A lone tyrosine stood among the aliphatic and charged side chains of a largely helical site on F-type ATPase subunit delta, the target for a 94-residue minibinder. All structures and effects on binding described here came from a prediction model and were plausible estimates, never measurements.

Target sequence: MKISKSAQTAARRIFRLCSPEGHLDEQRMRSVIAKIVADKPRDYRGILAGLSRLVRREEDGKRVVVESARFLDPATEQRVRDSLTNQYGQGLNFEFRTNPDLMGGMKIRVGDDVIDGSVAARIKRLETAFQ

Starting binder: GSDRLGRIMLRLILFFLRAGAVDAAKELIEIMEELELDISDEEIDALERAIEEAEREVEEKGKNLPKERREEVDKQLKELREIREIVRKRRKRS

The predicted pose of the binder on its target:
Amino acid sequence: MKISKSAQTAARRIFRLCSPEGHLDEQRMRSVIAKIVADKPRDYRGILAGLSRLVRREEDGKRVVVESARFLDPATEQRVRDSLTNQYGQGLNFEFRTNPDLMGGMKIRVGDDVIDGSVAARIKRLETAFQ
Amino acid sequence: GSDRLGRIMLRLILFFLRAGAVDAAKELIEIMEELELDISDEEIDALERAIEEAEREVEEKGKNLPKERREEVDKQLKELREIREIVRKRRKRS
């Protein structure tokens, strides 16, 4: 869908208003979407398309994929969650996978950042950085 | 997976269906399809159940209304059937 410049501008403003501390407030977004659909401002479908792209981009930047050669026990999983949340902030979306092709340790992606944790020292460094 | 805006819109769609705001729910579903927002199989199941419940409530409401006000009930039933068809087609796309 092609989005006009005015709709993109409105979507950015709305997204900012719905993200008061840098994190999307879903209740605000629902209220705004309801109002947009009720009032039908000019090119409101373009505005919603713009919001879709902005929300997707934010979610992609907060996506965390943790791969390990073997299952993580729950305590280790929680320490990884806490360490990454300390470094990258609230609102991360974690996905834990096993990848038997890894030699050992972990491979972590946070948005576009890749942390090769196949060596235990990389994880220890993250934990130390958050003390 | 499930798109975050899709989950946000789904919660709003469910709220409108339960509140009897069928035209608003339909419009949001059409926008969700137009934007190609993914929702999970469990979310599709929840939506189907809400549509069925809304149909039953609109039908029961219509039985108790005078003839003068049945036009809105018929419109809502038509819209709910259209919504159900959209959701059914999405279930078969995978």

The binder presented its first two helices to the site. Each mutant was compared with the parent, meaning the best design up to that point.

One mutant combined L12->Y with E27->Q. On binder helix 1, L12 had rested against target I33 and A34; on helix 2, E27 had touched target V37, paired with K40 and hydrogen-bonded to the tyrosine, Y44. Predicted binding was greatly reduced, and the model could not place the binder reliably. Crowding by the new ring or loss of the ion pair could have been responsible.

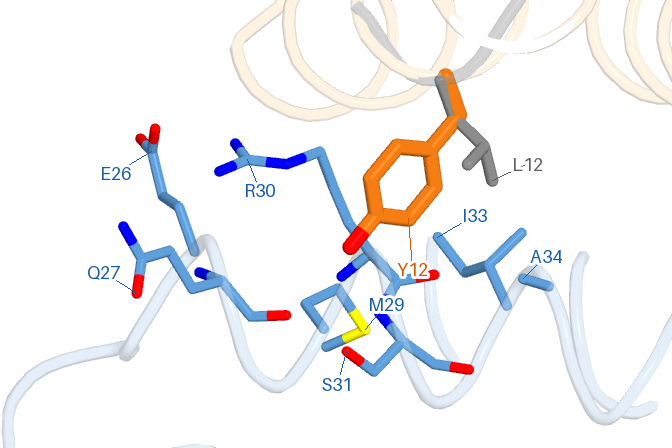
L12->Y overlaid on the parent's pose near target R30, I33 and A34, with the old side chain gray, the new one orange and target residues blue. Each close-up shows one of several predicted models, with close polar atoms joined by dashes; the text follows the consensus of the predictions, so the two can differ.

R4->L and L12->A were made together on helix 1. R4 had lain against target L24, V55 and E59 and formed a salt bridge with E26, while L12 had met I33 and A34. The mutant was superior by the score and became the parent. L4 contacted target E26 and V55, and A12 only grazed R30 and I33. Binder R11 took over the bridge to E26, and F16 reached target A34 and V37. Smaller side chains may have let the helix settle differently, although neither edit was tested alone.

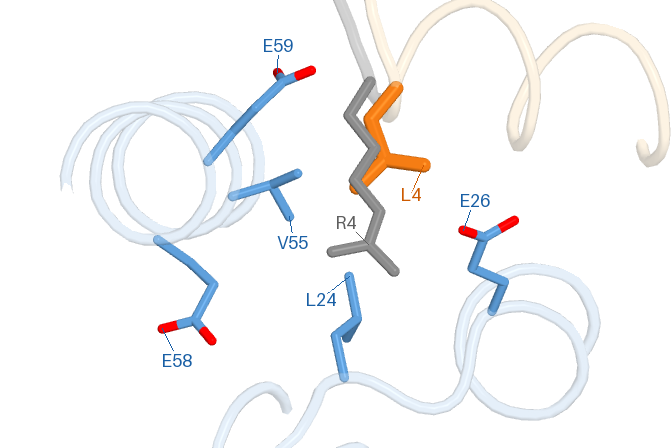
R4->L beside target L24, E26, V55 and E59.

L37->F altered a binder loop residue that had only brushed target S52 and R56. The calculation strongly disfavored it and yielded no dependable complex. Such marginal contacts did not explain so large an effect.

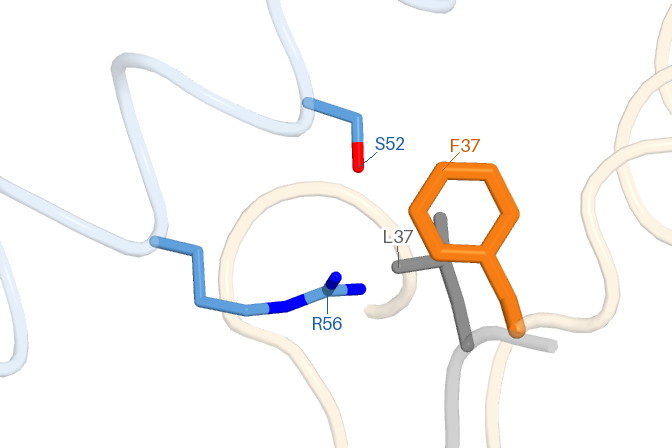
L37->F beside target S52 and R56.

I8->L was paired with E27->A. Binder I8, on helix 1, had sat against target E26, M29 and R30, and E27 had engaged K40 and Y44. Predicted affinity fell steeply, leaving the binding mode uncertain. Leucine branches differently from isoleucine and may have fitted poorly, but alanine also removed the polar contacts of E27.

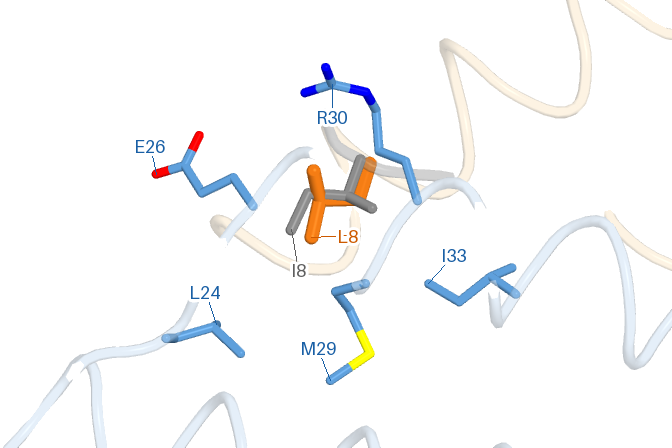
I8->L near target E26, M29 and R30.

The same positions, with the same contacts, were changed by I8->E and E27->Q. This mutant was far inferior by the score and had no credible docked arrangement. A carboxylate beside target M29 and the acidic E26 was a plausible liability, though its effect could not be separated from that of the glutamine.

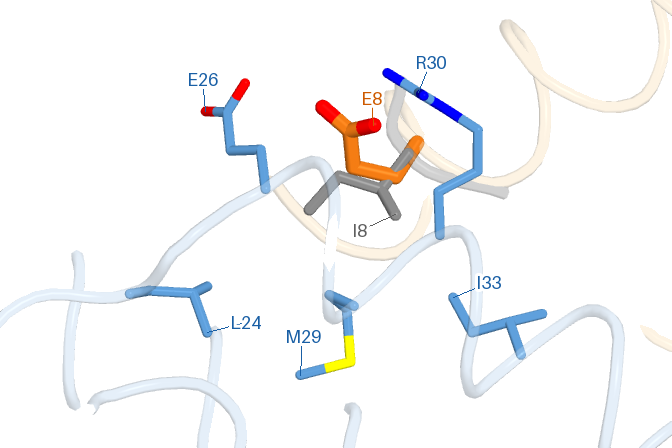
I8->E near target E26, M29 and R30.

On helix 2, E27->Y replaced the partner of target K40 and Y44, and E30->K replaced a residue that skimmed target R45. The pair was predicted to be severely deleterious, and the binder's placement became unreliable. Removing two acids and adding a base opposite K40 and R45 may have spoiled the charge match, and the ring may have been too bulky.

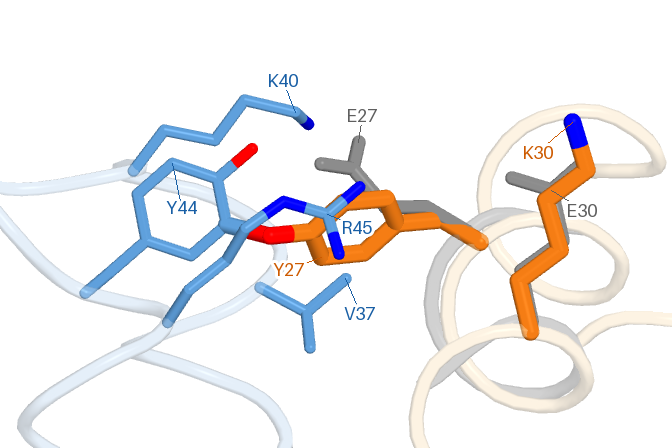
E27->Y and E30->K facing target V37, K40, Y44 and R45.

E34->D shortened the helix 2 acid that formed a salt bridge with target R45. Predicted binding was essentially unchanged, and the parent was kept. Aspartate made the same bridge, suggesting that the flexible arginine could accommodate either length.

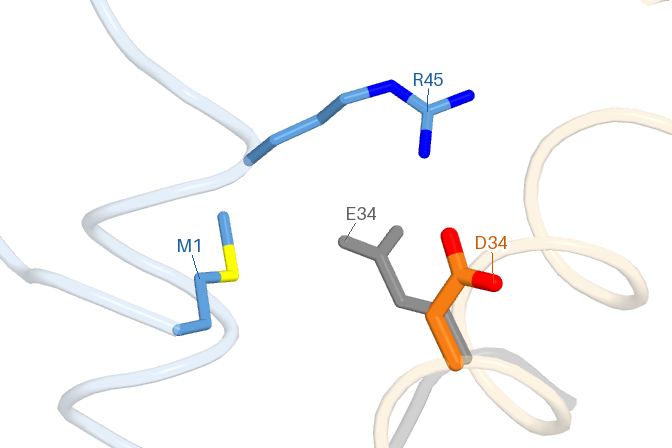
E34->D beside target R45.

L37->R put a positive charge at the binder loop position bordering target S52 and R56. Predicted affinity dropped sharply, with no trustworthy complex. Repulsion from R56 was conceivable, but neutral phenylalanine had fared similarly, so a role for leucine in the binder's own packing was the more economical inference.

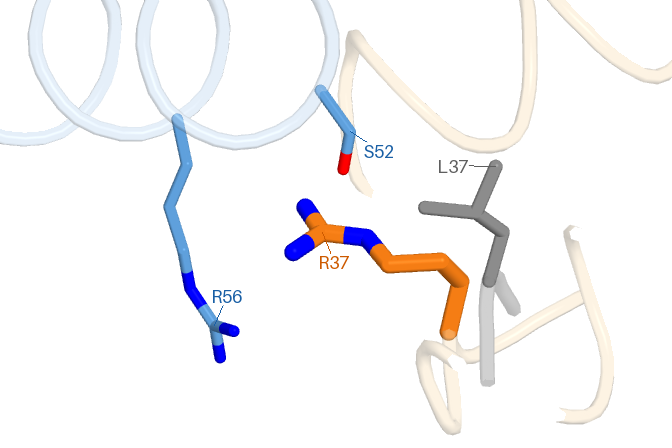
L37->R beside target S52 and R56.

A24->P and E27->T both lay on helix 2, where A24 had lightly touched target V37 and E27 had bound K40 and Y44. The calculation favored this mutant, and both edits were carried forward. P24 remained peripheral, while T27 nestled against V37 and Y44. Binder D23 now paired with K40, and L28 gained contact with V37 as F16 lost it. The compact threonine may have suited this hydrophobic patch, and proline, often tolerated near the start of a helix, may have helped position D23. Their contributions were not separated, but glutamate at 27 was evidently dispensable in this setting.

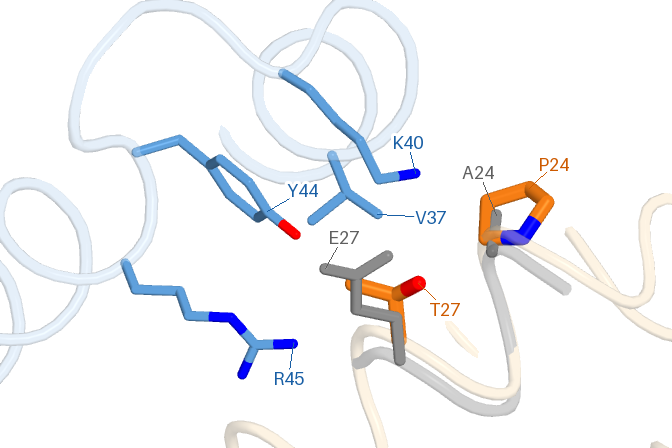
E27->T and A24->P near target V37, K40 and Y44.

R11->K exchanged bases at a helix 1 position that had bridged to target E26 and leaned on R30. The edit was predicted to be neutral and was not adopted. Lysine kept the R30 contact but lost the bridge, which therefore seemed to contribute little.

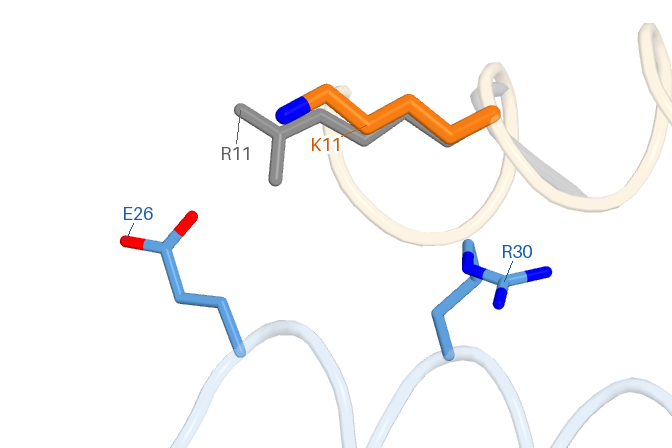
R11->K near target E26 and R30.

L5->K and R11->E changed two charges on helix 1. L5 had lain against target S52 and V55, and R11 against E26 and R30. Predicted binding was drastically reduced, and no convincing pose emerged. Lysine probably carried a charge into a nonpolar patch, while glutamate may have repelled E26; either could have sufficed.

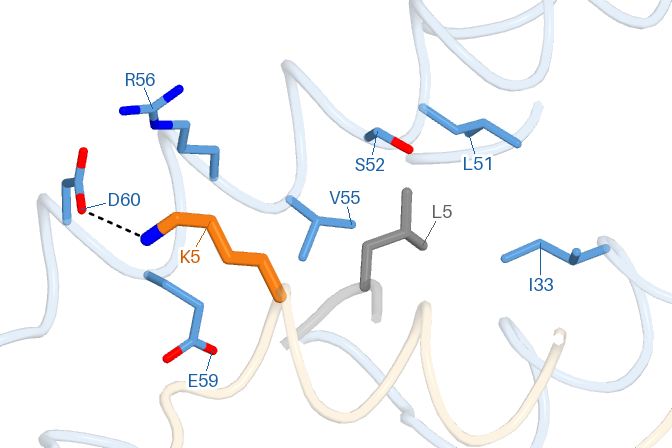
L5->K near target I33, L51, S52 and V55.

L4->Y introduced an aromatic ring where the binder's leucine had met target E26 and V55. The mutant was heavily disfavored by the calculation and could not be docked with confidence. Since arginine and leucine had both been accommodated, the rigid ring was the likely difficulty.

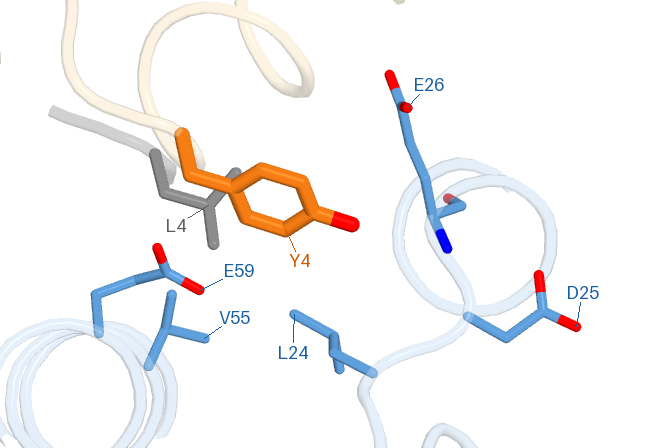
L4->Y near target L24, E26, V55 and E59.

R7->K altered a helix 1 residue in glancing contact with target E26 and E59. Predicted affinity held about level, so the parent stayed. Lysine formed a salt bridge with E26, again suggesting that an individual ion pair to this glutamate was worth little.

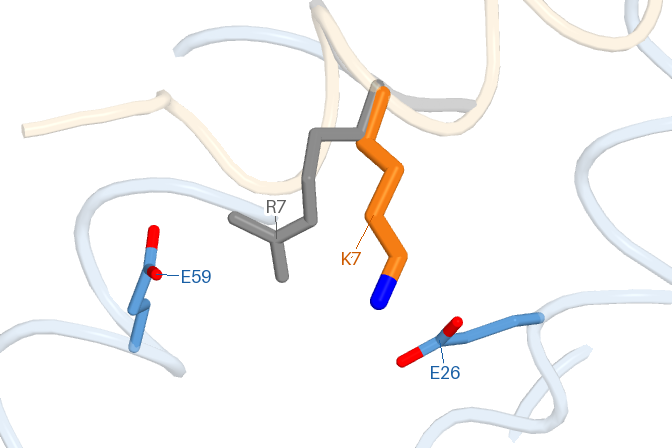
R7->K near target E26 and E59.

E34->R reversed the charge of the binder residue paired with target R45. It was predicted to be highly deleterious, with the complex left ill defined. Given that aspartate had been tolerated, replacing attraction with repulsion between two arginines was the probable cause.

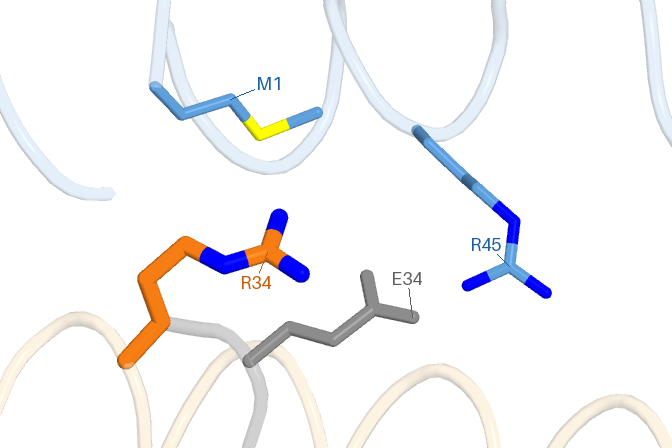
E34->R beside target R45.

L5->M placed a longer, unbranched side chain where the binder's leucine had touched target S52 and V55. Predicted binding was improved, and the mutant became the parent. Methionine kept those contacts and extended to target I33 and L51. Binder F16 regained V37, while M9 lost I33 and L48. The flexible thioether apparently filled the hydrophobic space between the target's helices more fully.

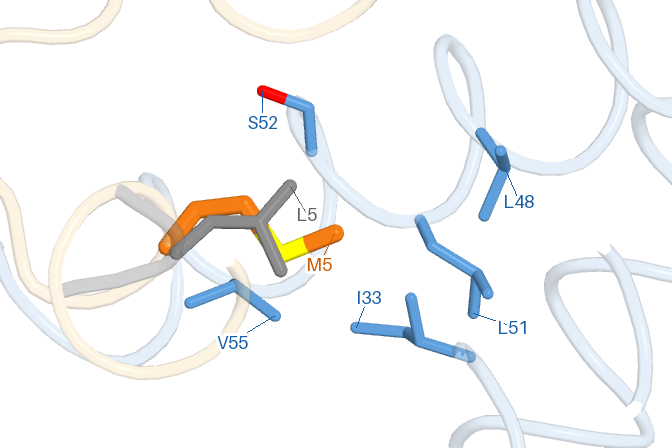
L5->M among target I33, L48, L51, S52 and V55.

D3->R reversed a charge in the binder's N-terminal loop, where aspartate had been close to the similarly charged target E59. The mutant was comparable to the parent by the score and was not retained. Arginine scarcely reached E59, although binder S2 gained a hydrogen bond to it and a contact with target R56. This end of the chain was perhaps too mobile for these changes to matter.

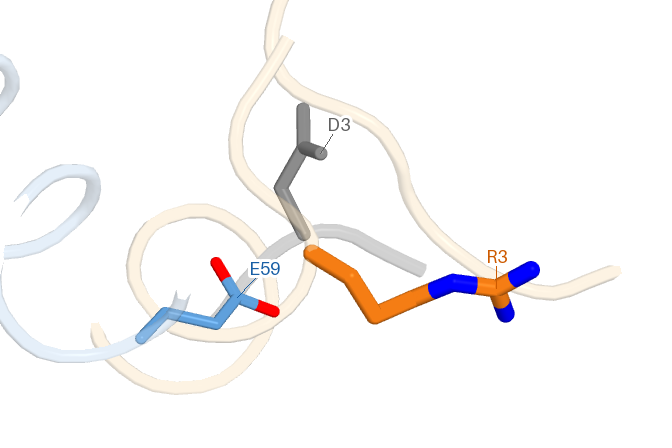
D3->R beside target E59.

The best design thus carried R4->L, L5->M, L12->A, A24->P and E27->T. It was far superior to the starting binder by the score, and its interface was modelled with confidence.

Final binder: GSDLMGRIMLRAILFFLRAGAVDPAKTLIEIMEELELDISDEEIDALERAIEEAEREVEEKGKNLPKERREEVDKQLKELREIREIVRKRRKRS

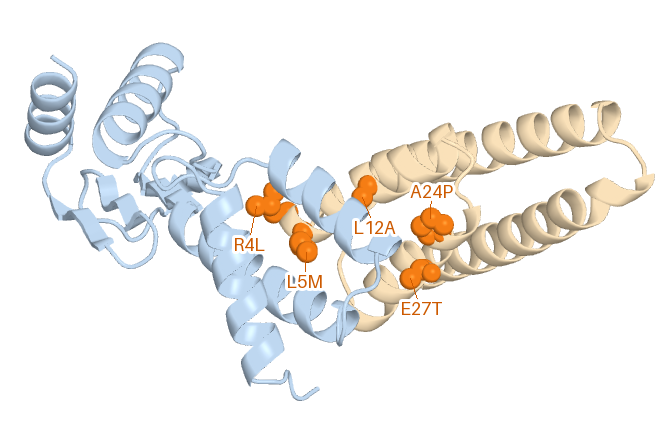
The final complex, with the target pale blue, the binder pale orange and side chains that differ from the start shown as orange spheres.

Overall, the predictions favored a nonpolar core of well-fitted side chains. On binder helix 1, this meant leucine at 4 against target V55, methionine at 5 reaching I33 and L51, isoleucine at 8 against M29 and phenylalanine at 16 over A34 and V37. On helix 2, binder T27 and L28 met target V37, with T27 also against Y44, while I31 and L35 covered L48 and A49. Small residues at 12 and 27 were favored, though only alongside other edits.

Around this core, the calculations favored an acid of either length at binder position 34, facing target R45, and the final model paired binder D23 with target K40. Lysine and arginine served about equally at binder positions 7 and 11, near target E26, and reversing the charge at 3 made little difference. The edits to avoid, by these predictions, were tyrosine at binder position 4, arginine at 34, and phenylalanine or arginine in place of L37. Charges at 5 or 8, leucine at 8, an acid at 11, tyrosine at 12, lysine at 30, and glutamine, alanine or tyrosine at 27 were also suspect, although each had appeared only in a double mutant.